The target was a peptidoglycan recognition protein family domain-containing protein from Bacteroidales.

Target sequence: MIVIHCSATREDRRYALSQLDRDHRARGFHGIGYHFYITMEGRIYLTRSMDVAGAHARGYNYRSLGICYEGGLDPMGRPKDTRTRAQRESLKRLVDRLHYLHGKVRVVGHRELNPYKACPCFDVRAEFATL

Starting nanobody, numbered sequentially along the chain like the target: QVQLQESGGGSVQAGGSLRLSCVASGSDFRILIADWYRQAPGKQRELVAGITDKGKTDYGDFVKGRFTISRDNAKNTVYLQMDSLKPEDTAVYYCAAFLLSGRIVSPFYWGHGTQVTVSS

Predicted starting complex, target first:
Amino acid sequence: MIVIHCSATREDRRYALSQLDRDHRARGFHGIGYHFYITMEGRIYLTRSMDVAGAHARGYNYRSLGICYEGGLDPMGRPKDTRTRAQRESLKRLVDRLHYLHGKVRVVGHRELNPYKACPCFDVRAEFATL
Amino acid sequence: QVQLQESGGGSVQAGGSLRLSCVASGSDFRILIADWYRQAPGKQRELVAGITDKGKTDYGDFVKGRFTISRDNAKNTVYLQMDSLKPEDTAVYYCAAFLLSGRIVSPFYWGHGTQVTVSS
Repeated sequence: MIVIHCSATREDRRYALSQLDRDHRARGFHGIGYHFYITMEGRIYLTRSMDVAGAHARGYNYRSLGICYEGGLDPMGRPKDTRTRAQRESLKRLVDRLHYLHGKVRVVGHRELNPYKACPCFDVRAEFATL
Repeated sequence: QVQLQESGGGSVQAGGSLRLSCVASGSDFRILIADWYRQAPGKQRELVAGITDKGKTDYGDFVKGRFTISRDNAKNTVYLQMDSLKPEDTAVYYCAAFLLSGRIVSPFYWGHGTQVTVSS
């Protein structure tokens, strides 16, 4: 399964890999819990080896890949699909390849696994319905 | 810059075998995810096989156990062993990959292709 997240950070600020790593370590993780991080510029980082369980979706970490895009909140801190055009392109290409390579696995948003969350702040099921 | 170089294509009789190679060249890059695609005249390009940096593999349904993807990380090389070849396997075969430098994932790169021709 592929789980899409946002960093739940404001679109008018940056959320660097170093800060993400610090925040996840402060939660007790051994580093960044996502497998991939996509910056506002659309640059993809491998943040955890694909053969190692993530720390991104309780109850699903062992059998999933976590992909996080930078953003998810408007300047007022409200949930919003803040994905830039570059982030949309990078996310689509990465999901298309990983989905097929891993046996055409389901692609879901974090809120489909935890209905009390707004993350990733867009309808993943509708966007990737044709996979 | 980064280059993907295919080799090993050619002509073979039906039932024969070929082994394709794809070498990723470039400073400080290694293969994160590599694929073989093929495209026959008048047809859409289709995935043949894929492999991750940790050896997880996947195959197109038409392969039916006849082809095997593998890799040699030390040589930045991906292989496609093609056995029990059929005339319908005739196509241009393309290597394609996401590469990795440190934590940075490359754009998806394509090789130039190598012709495989299977005579009945």

All structures and effects on binding described here were computed, and none was measured.

The first trial made S106A in CDR3 of the binder, where the serine had no steady contact with the target. The edit was predicted to weaken binding greatly, and the starting design remained the template, the best design so far. The variant had no reliable binding pose. The contacts did not explain this, although the hydroxyl may have helped to shape the loop.

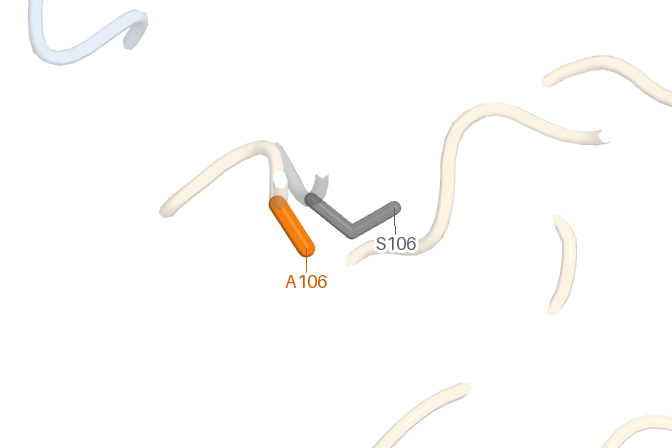
S106A, with the old side chain in gray and the new one in orange; target residues, blue in these close-ups, are too distant to be drawn here. Throughout, dashed lines are the polar contacts of just the one model drawn; the text goes by what most predictions agree on, which may be fewer bonds.

Trial 2 made F98D in CDR3, replacing a ring that lay against R97 on a target helix. In the presence of this edit, predicted binding was greatly diminished, and no dependable pose emerged. Aspartate could in principle pair with arginine, but the position probably needed a broad nonpolar surface more than an opposite charge.

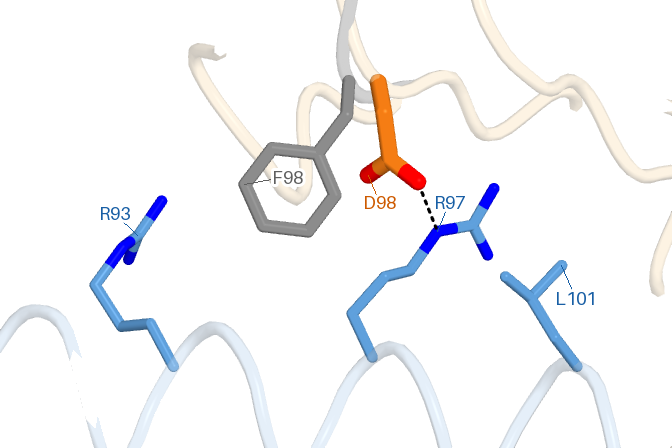
F98D beside target residues R93, R97 and L101.

Trial 3 made L32R+D53N. The binder's L32, in CDR1, rested against target M50, which D53 in CDR2 only grazed. As a variant of the template, this was predicted to be a much weaker binder, and it could not be placed on the target with confidence. Arginine may have been a poor partner for the nonpolar methionine, but the effects of the two edits could not be separated.

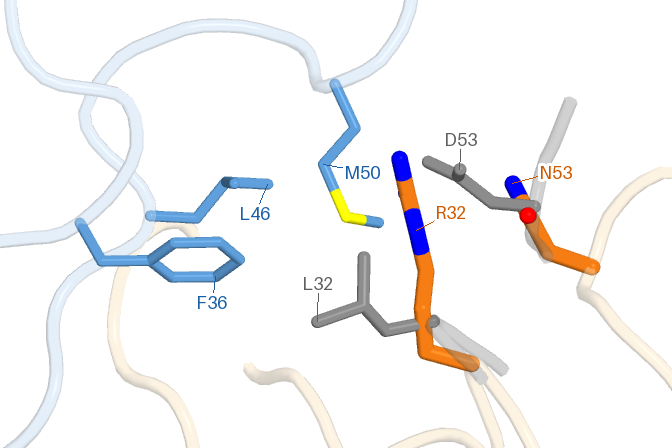
L32R+D53N with target residues F36, L46 and M50.

Trial 4 made D58N in CDR2, where the aspartate lay against target L101. Checked in silico, it looked like an upgrade, and it became the template. N58 kept the L101 contact and added hydrogen bonds to target R97 and the backbone of target Y100. An amide can donate as well as accept hydrogen bonds, and it costs less to bury beside a leucine than a carboxylate does. Either property could have helped.

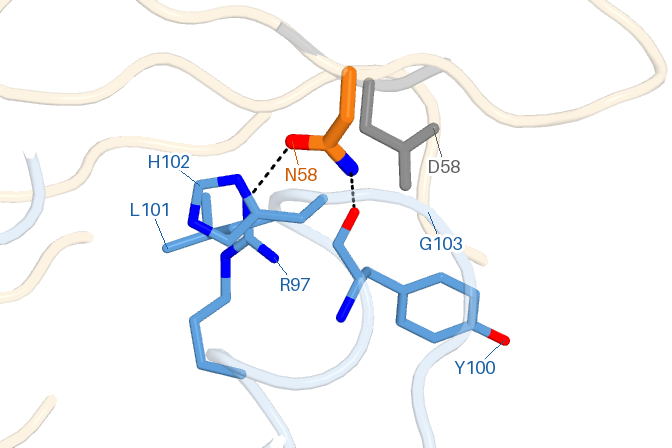
D58N near target residues R97, Y100, L101, H102 and G103.

Trial 5 made V105I in CDR3. The valine sat against the target's strand residues F36, I44, Y45 and L46, and its backbone was hydrogen-bonded to that of I44. The modelled variant engaged the target far less strongly than the template did. Isoleucine retained all these contacts, so they offered no explanation. Possibly the site was already filled and the extra carbon strained the fit.

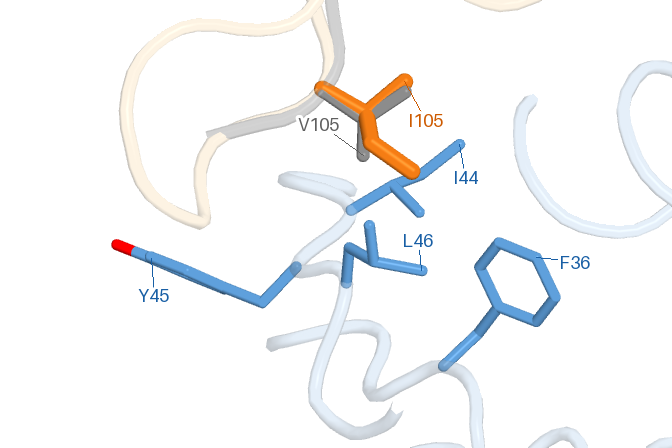
V105I against target residues F36, I44, Y45 and L46.

Trial 6 made I33V+V105L. The binder's I33, in CDR1, touched target M50, R97 and L101, while V105 occupied the same strand site. Carrying both edits, the binder was predicted to bind far worse than the template and lacked a credible pose. The result was consistent with a size limit at position 105, but the shorter side chain at 33 could equally have been responsible.

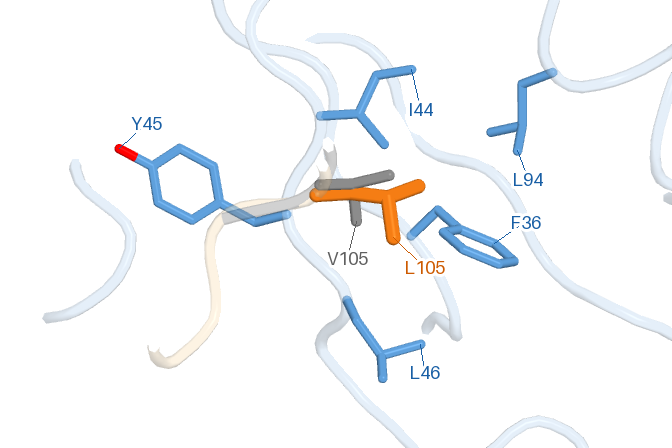
V105L with target residues F36, I44, Y45, L46 and L94.

Trial 7 made A34V in CDR1, where the alanine only brushed target R97. The edit strengthened predicted binding and was carried forward with D58N. V34 had no steady target contact of its own, but the pose shifted. The binder's L32 and I33 left target M50, with L32 gaining L101 and I33 gaining Y100. The backbone of binder G50 formed a hydrogen bond to target Y100, while binder D35 lost its packing against R97. The valine probably acted indirectly, adjusting how its neighbors met the helix.

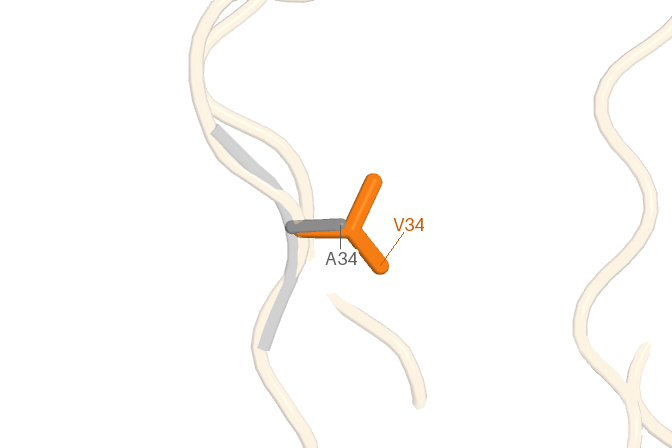
A34V, with the old binder laid onto the new pose and no target residue near enough to draw.

Trial 8 made I33N at an isoleucine that now lay against target R97, Y100 and L101. With asparagine present, computed binding appeared greatly diminished, and no trustworthy pose was found. The ring, the leucine and the arginine's hydrocarbon stem offered a largely nonpolar surface, which a small polar amide would probably cover poorly.

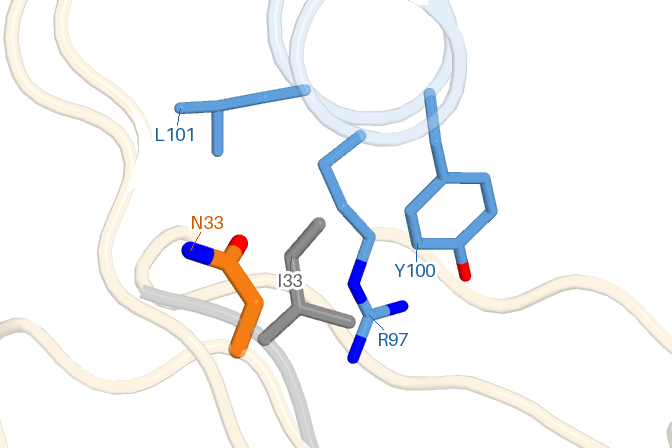
I33N laid onto the earlier design's pose, with target residues R97, Y100 and L101.

Trial 9 made F98M+F108S in CDR3. The binder's F98 contacted target L94, R97 and L98, and F108 lay against target R93 and R97. The variant was predicted to be a weaker binder than the template and was set aside. M98 kept the same partners, whereas S108 reached only R93. Elsewhere, the contacts gained with A34V disappeared, binder L47 met target Y100, and binder K54 and D53 approached target D51, the latter bringing like charges together. Losing the aromatic rings around R97 may have loosened the hold on the helix, though neither edit was tested alone.

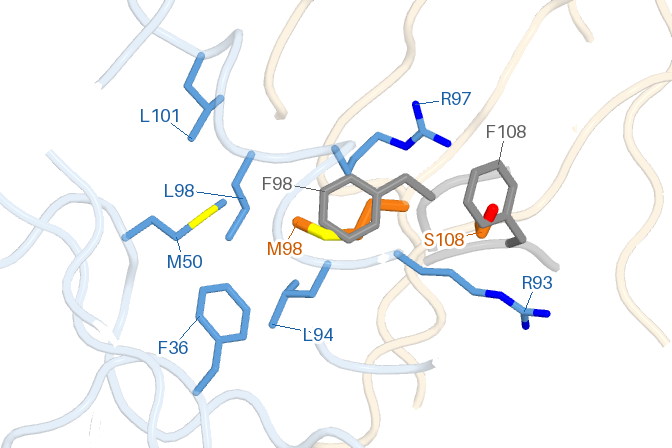
F98M+F108S among target residues F36, M50, R93, L94, R97, L98 and L101.

Trial 10 made K56M in CDR2, where the lysine formed a hydrogen bond to the backbone of target Y100. In silico, this looked like a large downgrade, with no well-defined pose. Methionine has much of lysine's reach but lacks its amino group, so the loss of that polar anchor was a likely cause.

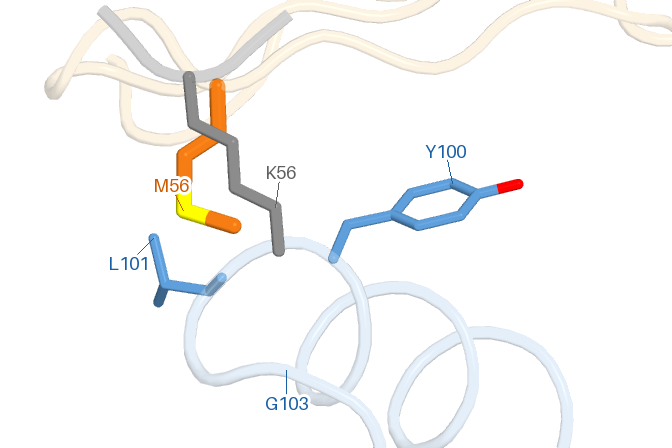
K56M near target residues Y100, L101 and G103.

Trial 11 made L32Q+F98Y. The binder's L32 touched target L101, and F98 sat against target L94, R97 and L98. The variant was predicted to engage the target far less strongly than the template, and its pose was uncertain. Both edits brought polar groups toward leucines, where shedding water might have gone unrewarded. Either or both could have caused the loss.

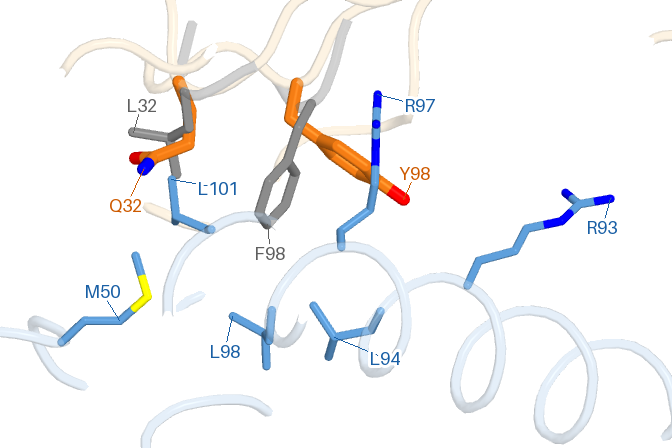
L32Q+F98Y laid onto the earlier design's pose, with target residues M50, R93, L94, R97, L98 and L101.

Trial 12 made P107I in CDR3. The proline nestled against target I44, R93 and L94, between strand and helix, and its backbone made a hydrogen bond to R97. Carrying isoleucine, the binder was expected to bind far worse than the template, and no convincing pose remained. Since both residues are nonpolar, proline's compact shape and its restraint on the backbone were probably what mattered.

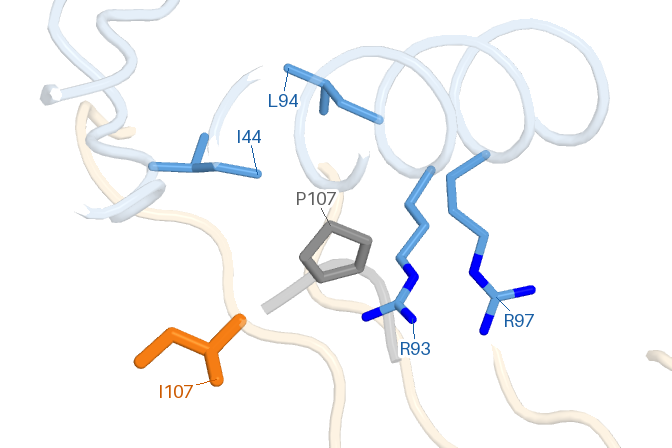
P107I laid onto the earlier design's pose, with target residues I44, R93, L94 and R97.

Trial 13 made G50T in the binder's CDR2, where the glycine backbone was hydrogen-bonded to target Y100. The edit sharply weakened predicted binding. The pose shifted, and T50 only skimmed target Y100 and L101. Binder L47 gained contact with Y100 and binder K56 with target H102, but L32 lost L101, and I33 lost R97 and Y100. A side chain here probably took up room that the tyrosine needed for its close approach.

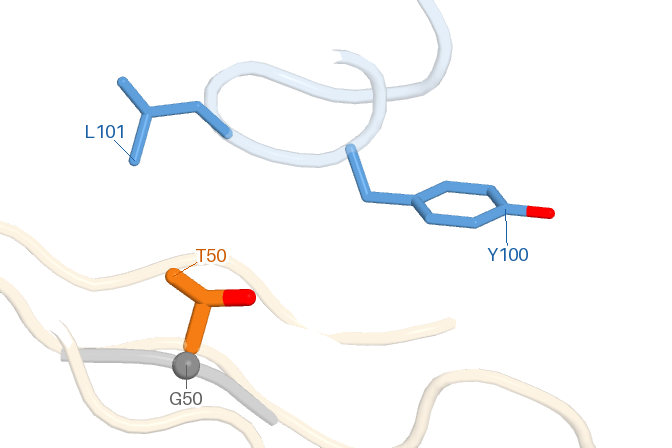
G50T beside target Y100 and L101, with the old binder laid onto the new pose.

Trial 14 made D53S+F108L. The binder's D53 had marginal contact with target L101, while F108 covered target R93 and R97. In the presence of the pair, modelled binding was much diminished. The binder adopted a different pose, with S53 hydrogen-bonded to target Y100 and L108 against target M50. As in trial 9, removing the ring from the arginines may have cost the binder an anchor, but the second edit again left the cause open.

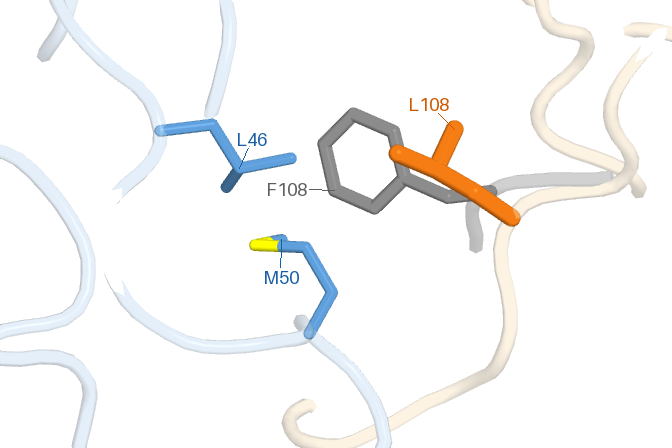
F108L with target L46 and M50, the old binder being laid onto the new pose.

Trial 15 made I33V on its own, shortening the side chain that contacted target R97, Y100 and L101. This variant was predicted to be a far weaker binder than the template. V33 had no steady target contact, and binder G50, T52 and K56 also lost their interactions with target Y100. Together with I33N, this suggested that the position needed both nonpolar character and isoleucine's reach, and that its packing supported the CDR2 contacts.

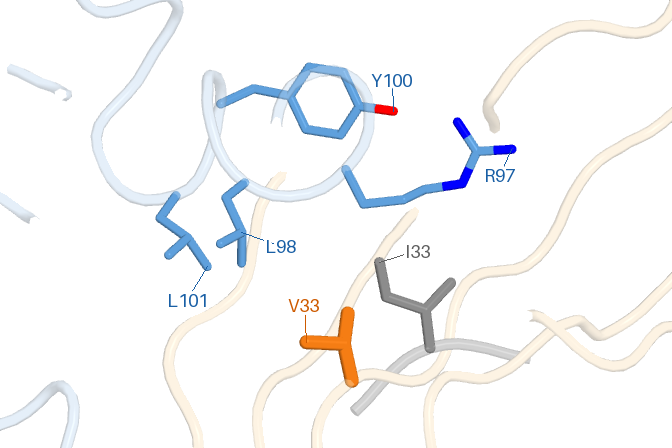
I33V with target residues R97, L98, Y100 and L101.

Trial 16 made L100F+R103V in CDR3. The binder's L100 scarcely reached target L46, while R103 was joined to L46 by a hydrogen bond between backbones. Checked in silico, the pair looked like an upgrade and was kept. F100 spread across target F36, L46 and M50, and V103 preserved the backbone bond. The larger ring plausibly covered a hydrophobic patch that leucine had left open, and valine favors the extended backbone used in strand pairing. The gain could not be assigned to either edit alone.

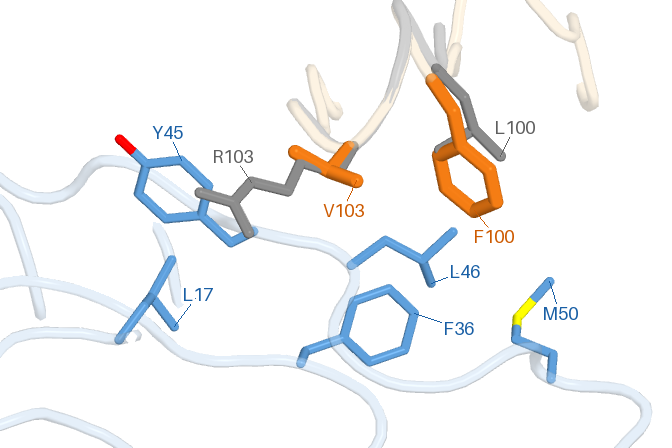
L100F+R103V with target residues L17, F36, Y45, L46 and M50.

The best design overall carried A34V+D58N+L100F+R103V. It was predicted to bind far better than the starting nanobody, with a confidently modelled interface.

Final sequence: QVQLQESGGGSVQAGGSLRLSCVASGSDFRILIVDWYRQAPGKQRELVAGITDKGKTNYGDFVKGRFTISRDNAKNTVYLQMDSLKPEDTAVYYCAAFLFSGVIVSPFYWGHGTQVTVSS

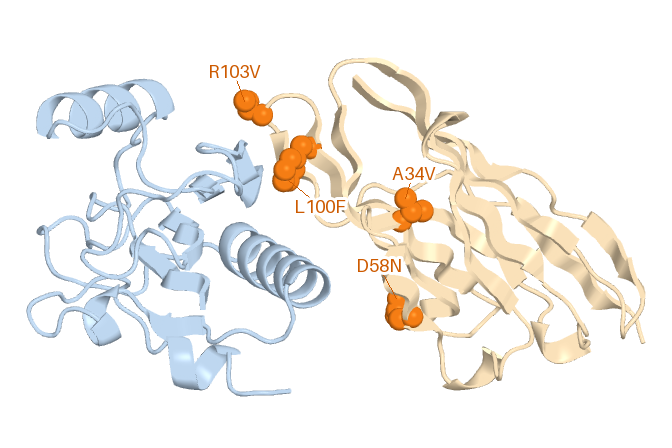
The final complex, with the target in pale blue, the binder in pale orange and the side chains that differ from the start as orange spheres.

The predictions favored a binder that held two adjoining target surfaces. Along the strand residues, they favored backbone hydrogen bonds from binder positions 103 and 105 to target L46 and I44. Valine was preferred at 105, and phenylalanine at 100, introduced with valine at 103, covered target F36, L46 and M50. Binder P107 bridged from the strand to the helix.

On the helix, the predictions favored nonpolar cover. Binder F98 lay over target L94, R97, L98 and L101, F108 over R93 and R97, I33 over R97, Y100 and L101, and L32 against L101. Binder T52 also rested on Y100 and L101, and V34 appeared to help indirectly. Polar groups had specific partners: binder D35 formed a salt bridge with target R97, while K56 and a neutral N58 hydrogen-bonded to target Y100.

The predictions disfavored a shorter or polar side chain at binder position 33, a charge in place of F98, extra bulk at 50 or 105, and the replacements tried for K56, S106 and P107. Polar residues at 32 and loss of the ring at 108 were also disfavored, though only in combination with other edits.